The target is the FlgN protein of Halodesulfovibrio.

Target sequence: MRVQPMDELITLLSKQAEQIEKLESHAATLAHDPQQIQRYRCILEEKARLLSGLAHLSQPITKKMPPEKATPVQHMLNRFSQSATTSMRIGSPFYMSALLYPQDHQPGQPNDLQLFIQQLKEQE

Starting nanobody, numbered sequentially along its chain: QLQLVESGGGLVQAGGSLRLSCTASGSTYQEGWFRQGPGKEREFVAYIDVDDGSTYYADSVKGRFTISRDNAKNTLYLQMNSLKSEDTAVYYCAALENEFSLILVWGKGTRVTVSS

Backbone model:
């Protein structure tokens, strides 16, 4: 049975979101240990790196979609990737921490990528 | 819990200047500014690295904005010169409380309106 492009995309994005969640959970376990400061920074950099490549990683799938579905998806993924790329060029934990999280985000709420995935699921 | 309070926003004519302030209630590690214009995504403006004092700016404000810090007053500043209409936004101060923080602490924002 052939997998629909939208289902394939949701699977890919969900796996990336899980990886970011695991990275952030791991970073939280390093709190208050000065010997782990560089490891903590590496985790934030990996979060930014995953996001910076997200639009490119998704291209083989979005090329299979009708333009009216593909264009909004590409636009959102480009926004995530542009912010992540800028954060890496600056090299700032300050900016990397802001990726995916609006200023009014509360613990337990979905981040911007998780919310986007939920929206894609609801359209199908 | 760390709290950040911004001030200094207001209405200014194009070409004018404003200085924003952000006072923190406790220690911070990294501090900076984001802004969100009408109908736009929030964007990075500037940050200061507390460890070595280095400053970083978005390309759109480089040369016009200056970030600085008064450690004695625990206050972050953003000096905005040569203001343009596209600088109209709510400006948010944000900080990492310490080197192990995962999520930024945010101020409530201060509104800057640049009229032509």

All structures and changes in binding described here are computed predictions, not measurements.

## Trial 1

The binder receives Y56T, L96Y and F100W. Its Y56 rests on target I90, L96 on target P93 and F94, and F100 on target A31 to P34 and I37. The variant is predicted to bind more weakly, so the start remains the working design. The model cannot place the variant reliably, leaving no contacts to explain the loss.

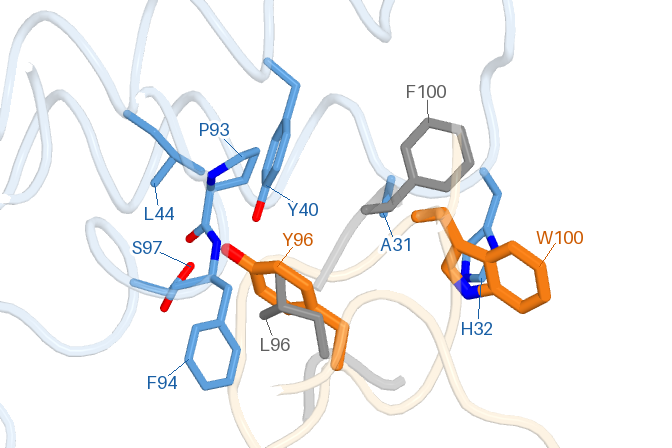
F100W and L96Y laid onto the earlier pose near target H32, Y40 and F94, with old side chains gray, new ones orange and target residues blue. Here and below, any dashes link polar atoms that lie close in one sampled model; some don't hold up in repeat predictions, and the text doesn't count them.

## Trial 2

S101Y changes a serine whose backbone hydrogen-bonds to target Y40, and L104V shortens a leucine lying against target F94 and A98. The pair is inferior by the score. No trustworthy structure emerges, and either mutation could be responsible.

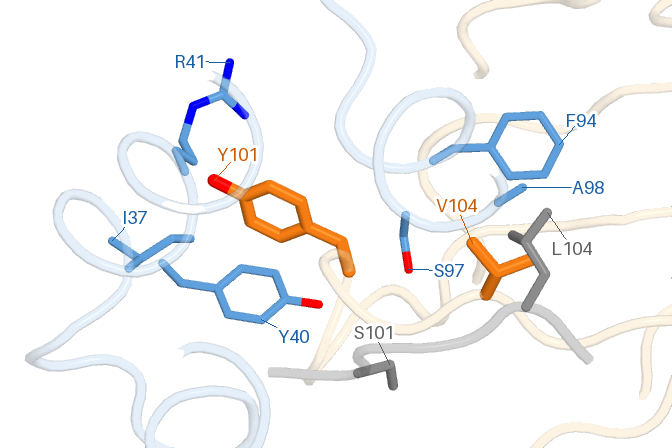
L104V and S101Y beside target Y40, F94 and A98.

## Trial 3

Q30W and I103F introduce aromatic rings. Binder Q30 touches target F94, while I103 has no steady partner. The result is a predicted gain, and both mutations enter the working design.

W30 spreads across target Y40, R41, L44, P93 and F94, and F103 meets target Y101. The broad indole probably covers a largely nonpolar patch that glutamine cannot span, though the two rings' contributions are not separated here.

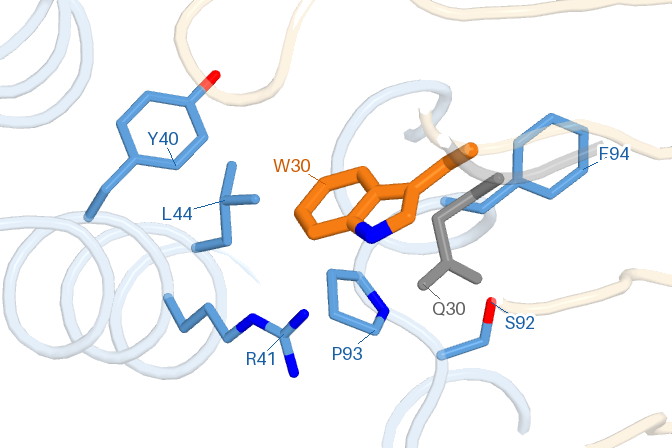
Q30W among target Y40, R41, L44, P93 and F94.

## Trial 4

Y56R replaces the tyrosine on target I90, and L104P the leucine on target F94 and A98. This variant is predicted to bind far more tightly and becomes the working design.

R56 still lies against target I90 and now hydrogen-bonds to its backbone. P104 sits on target S97 and A98, while binder Y92 loses its hydrogen bond to target Q103. Arginine offers both a long stem for packing and a tip that donates hydrogen bonds, and proline may stiffen the binder's loop in a useful shape. Either could drive the gain.

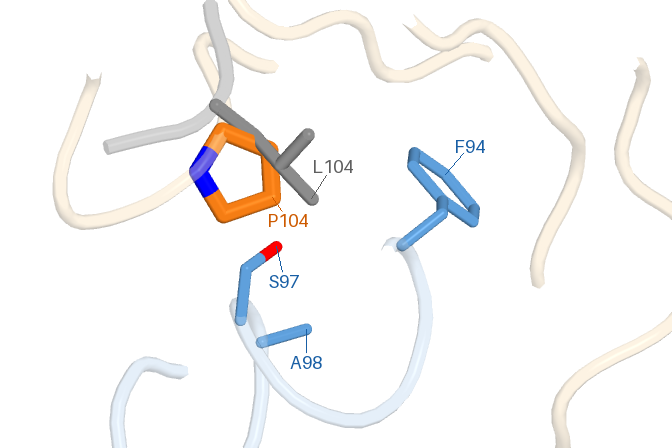
L104P next to target F94, S97 and A98.

## Trial 5

R56Y restores tyrosine beside target I90. F103E puts an acid in place of a ring that now touches target Y101, H105 and P107. A large predicted loss follows.

Y56 keeps the packing but lacks the backbone hydrogen bond. E103 retains target Y101 and hydrogen-bonds to H105 but leaves P107, and binder W30 slips off target L44. The new polar bond apparently cannot repay these losses.

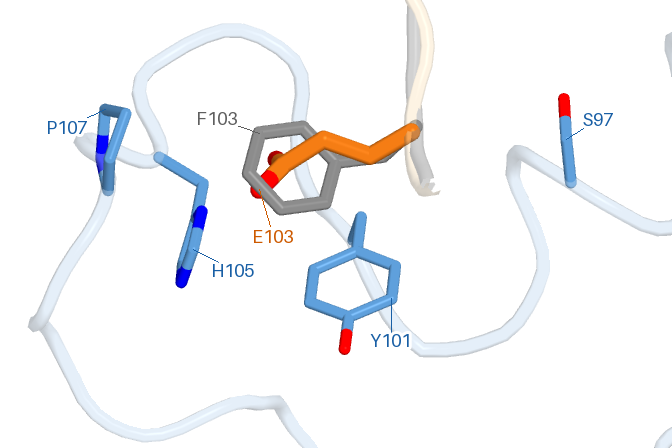
F103E with target Y101, H105 and P107.

## Trial 6

R56Y is now paired with F103P, again altering the contacts with target I90 and with target Y101, H105 and P107. By the model, binding is much less likely.

Y56 only packs against target I90, and P103 reaches only target Y101. Binder F100 and L102 pick up target H32 and S97 respectively, but the missing hydrogen bond and aromatic surface seem to matter more.

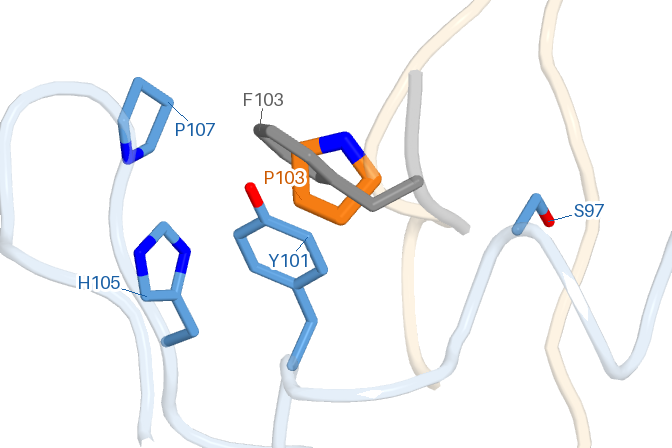
F103P near target Y101, H105 and P107.

## Trial 7

The mutations are D51W, A95Y and F103I. Binder D51 forms a salt bridge with target R41, A95 grazes target F94, and F103 covers target Y101, H105 and P107. The variant is far inferior by the score. Its placement is uncertain, so crowding by the two bulky newcomers is only a guess.

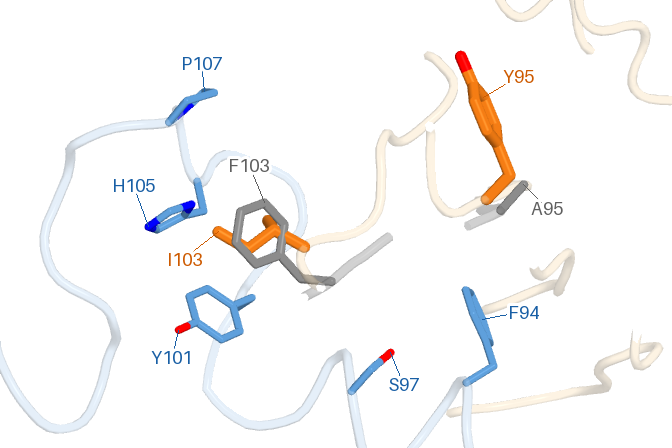
F103I and A95Y with target F94, Y101, H105 and P107.

## Trial 8

Y47I removes a ring lying on target S92 and F94, and R56H replaces the arginine bonded to the backbone of target I90. Predicted binding is much weaker. There is no dependable complex to inspect, but both shorter side chains may fail to reach the old partners.

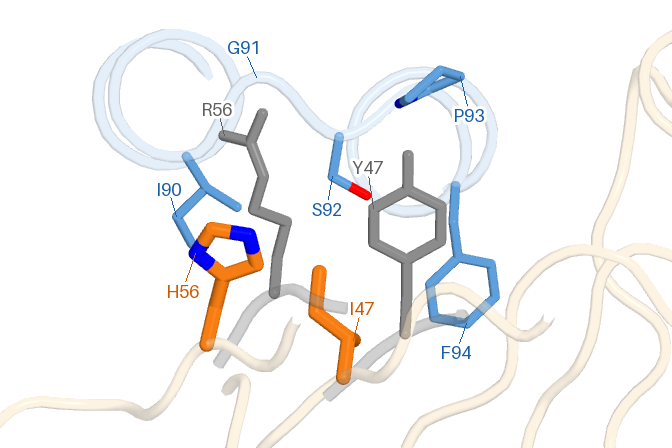
Y47I and R56H along target I90 to F94.

## Trial 9

G32V adds a side chain where glycine just brushes target F94, while F103L changes the ring on target Y101, H105 and P107. The predicted loss is large, and the model settles on no clear arrangement. Valine may not fit where glycine does, and leucine, though hydrophobic, lacks a flat aromatic face.

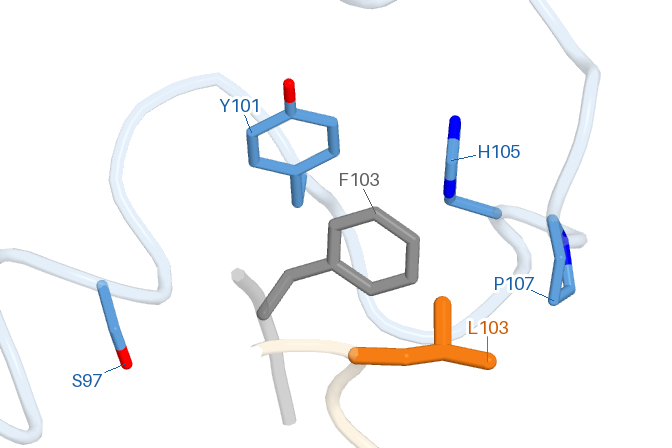
F103L laid onto the earlier pose beside target Y101, H105 and P107.

## Trial 10

Y29F and Y47F each delete a hydroxyl. Binder Y29 lightly touches target I37 and R41, and Y47 rests on target S92 and F94. The model rates this variant much less likely to bind. With no reliable structure, the size of the effect from such small changes goes unexplained.

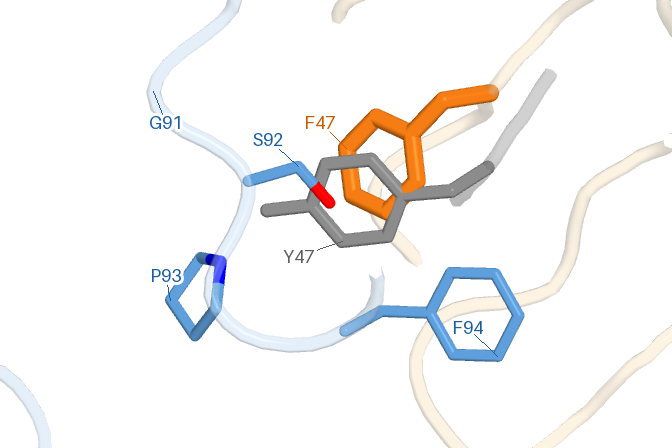
Y47F beside target S92, P93 and F94.

## Trial 11

Y29L, S101A and L102K come together. Binder Y29 skims target I37 and R41, S101 makes a backbone hydrogen bond to target Y40, and L102 lies against target E24. The combination is superior by the score, and all three mutations are carried forward.

L29 packs against target I37 and Y40. K102 keeps the contact with target E24 and adds a salt bridge to E21. A101 hardly touches target Y40, binder D51 loses its bridge to target R41, and binder F100 leaves target L30. Lysine plausibly suits the acidic patch better than leucine, but no mutation is tested alone.

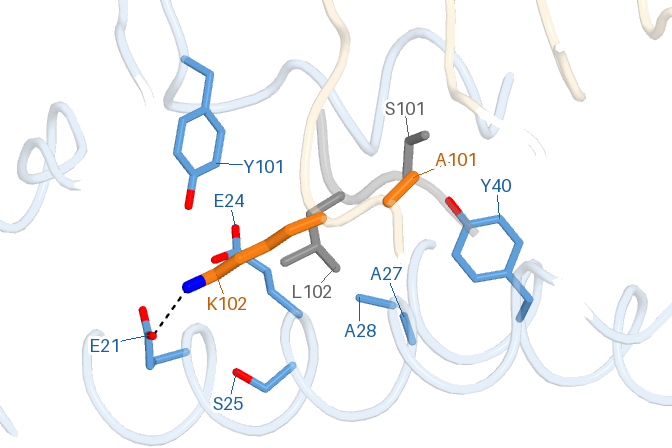
L102K and S101A with target E21, E24 and Y40.

## Trial 12

L96H makes the residue on target S97 polar, and F103V shrinks the one on target Y101, H105 and P107. Against the updated working design, this is a large predicted loss.

H96 hydrogen-bonds to target Y40 and S97, but V103 holds only target Y101, and binder W106 loses target A98. Lost packing, perhaps with the cost of stripping water from histidine, probably outweighs the added bonds.

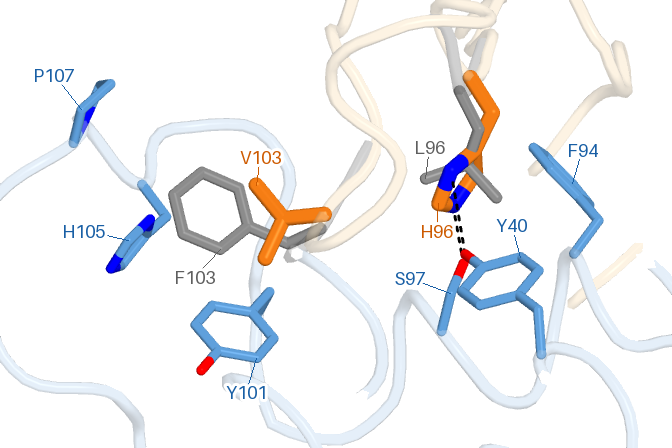
L96H and F103V among target Y40, S97, Y101 and H105.

## Trial 13

G32M enlarges the glycine at the edge of target F94, and P104S replaces the proline on target S97 and A98. The variant is predicted to bind far more weakly and cannot be positioned with confidence. Methionine may crowd the interface, or serine may loosen the loop.

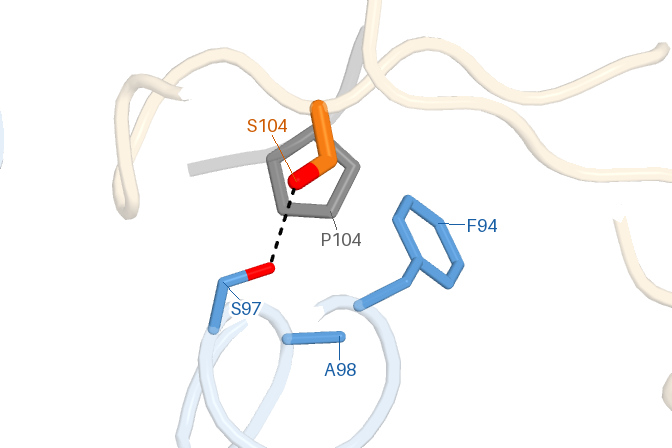
P104S near target F94, S97 and A98.

## Trial 14

R56Y, at the hydrogen bond to target I90, is combined with E99P, at a glancing contact with target H32. The pair is inferior by the score.

Neither new residue touches the target steadily. Binder F100 gains target L30 and Q36, while binder F44 loses target S92. Every return to Y56 has accompanied a loss, suggesting that arginine's backbone bond matters, although another mutation is always present.

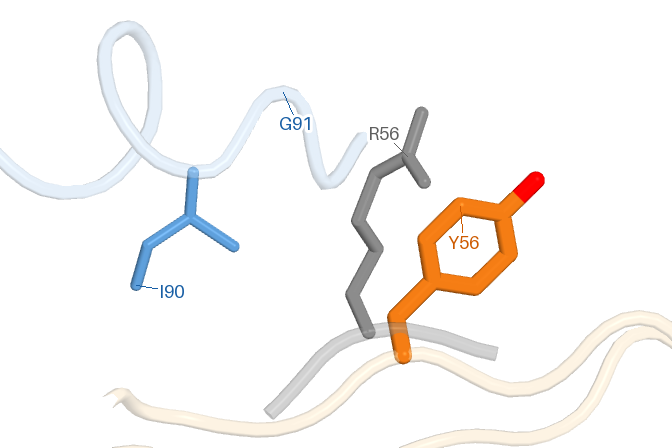
R56Y beside target I90 and G91.

## Trial 15

Y47I takes the ring off target S92, P93 and F94, and R56D reverses the charge next to target I90. Binding becomes much less likely, by the model, and no credible pose is found. Aspartate's side chain cannot donate a hydrogen bond to a backbone carbonyl, which may compound the loss of the ring.

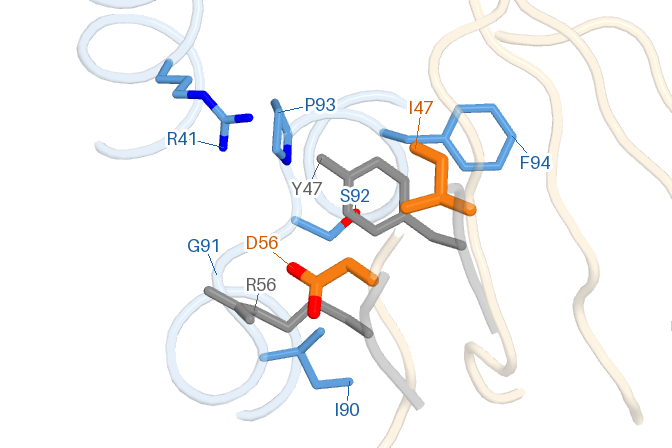
Y47I and R56D with target R41 and I90 to F94.

## Trial 16

E31M changes a residue that grazes target F94, and N98D one that grazes target A31 and H32. Predicted binding is essentially unchanged, and neither mutation is kept. The new side chains make the same faint contacts, so these positions probably contribute little.

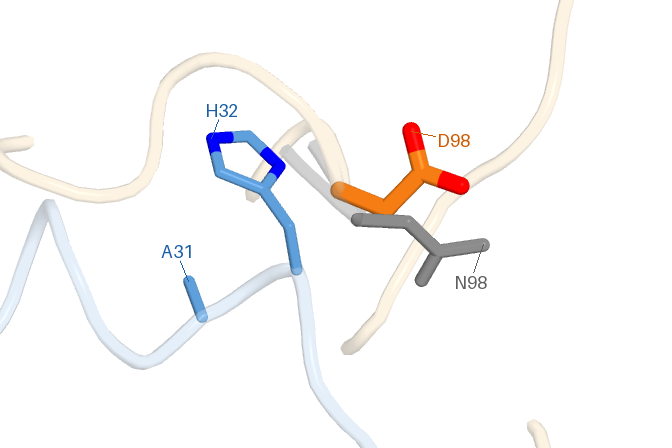
N98D next to target A31 and H32.

## Trial 17

G32S adds a small polar group close to target F94, and L96K puts a charge where leucine meets target S97. The variant is far inferior by the score, with no well-defined complex. Binder position 32 may have room only for glycine, or position 96 may favor leucine's modest, nonpolar shape.

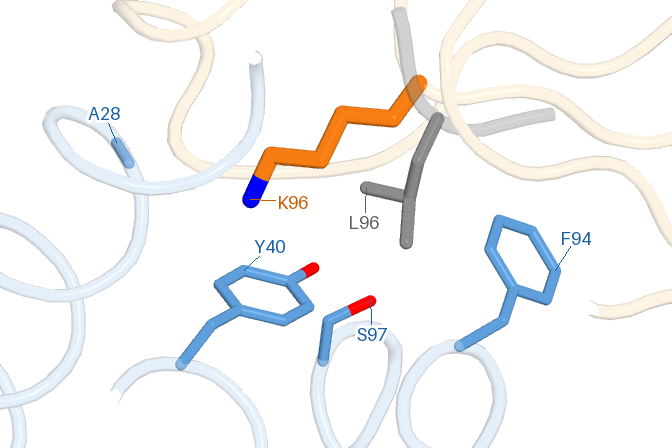
L96K among target Y40, F94 and S97.

## Trial 18

This trial combines W30Q, E31M and F103K. Binder W30 spans target Y40, R41, L44, P93 and F94, E31 brushes target F94, and F103 covers target Y101, H105 and P107. A large predicted loss results, and the binder's position is unresolved. Since E31M appeared earlier in a neutral pair, the missing rings are the likelier cause.

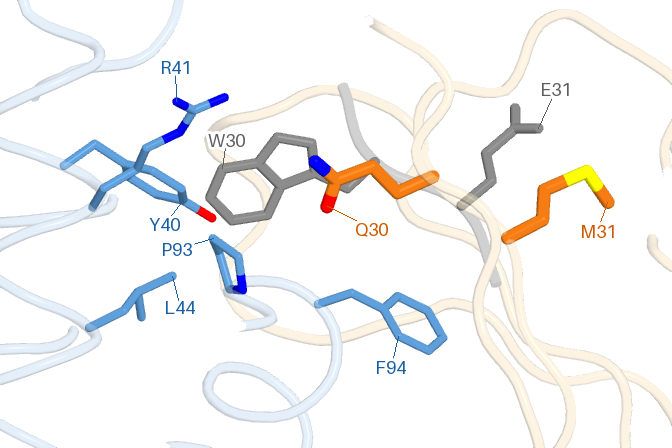
W30Q and E31M with target Y40, R41, L44 and F94.

## Trial 19

W30Q, on the target patch around Y40 and F94, is paired with K102I, which replaces the lysine bridging to target E21 and touching E24. The variant is predicted to bind much more weakly.

Q30 touches only target F94, hydrogen-bonding to its backbone. I102 lies on target E24 and A28 but cannot form a salt bridge. Binder L29 also loses target I37 and Y40, and binder F44 loses target S92. Reduced packing and the missing charge pair may both contribute.

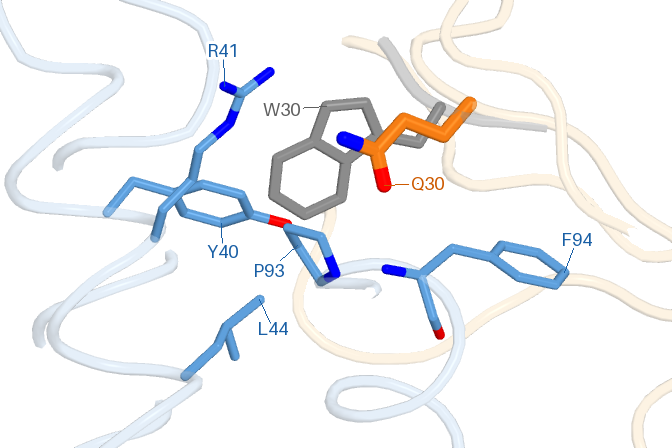
W30Q near target Y40, R41, L44, P93 and F94.

## The final design

The best design is that of trial 11, carrying Y29L, Q30W, Y56R, S101A, L102K, I103F and L104P. It is predicted to bind far more tightly than the start, and its interface is modelled with confidence.

Final sequence: QLQLVESGGGLVQAGGSLRLSCTASGSTLWEGWFRQGPGKEREFVAYIDVDDGSTRYADSVKGRFTISRDNAKNTLYLQMNSLKSEDTAVYYCAALENEFAKFPVWGKGTRVTVSS

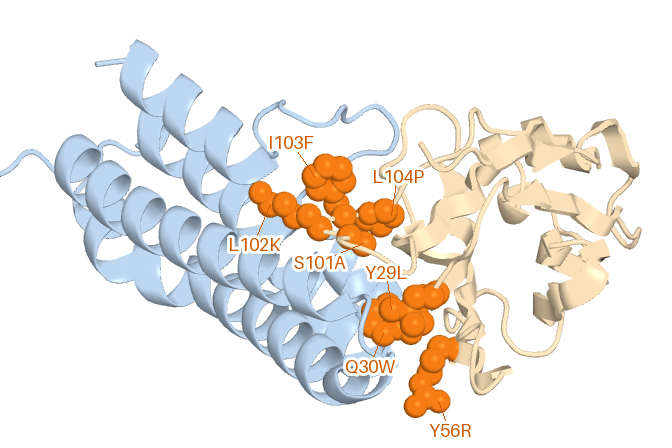
The final complex, with the target pale blue, the binder pale orange and side chains that differ from the start as orange spheres.

The predictions favor an aromatic cluster around target F94, built from binder W30, F34, F44 and Y47, with L29 extending the nonpolar cover to target I37 and Y40. They also favor phenylalanine at 103 against target Y101, H105 and P107, and proline at 104 against target S97 and A98.

The favored polar residues have specific partners: arginine at 56 for the backbone of target I90, and lysine at 102 for target E21. Binder E41 and D49 form salt bridges with target R79 and R41 respectively, and binder R42 bonds to the backbone of target A98 and Y101, though no trial tests these three.

Because mutations always come in groups, each preference is an inference. The predictions argue against giving up the rings at binder positions 30 and 103, replacing Y47, R56 or L96, adding a side chain at G32, and trading broad packing for an extra hydrogen bond.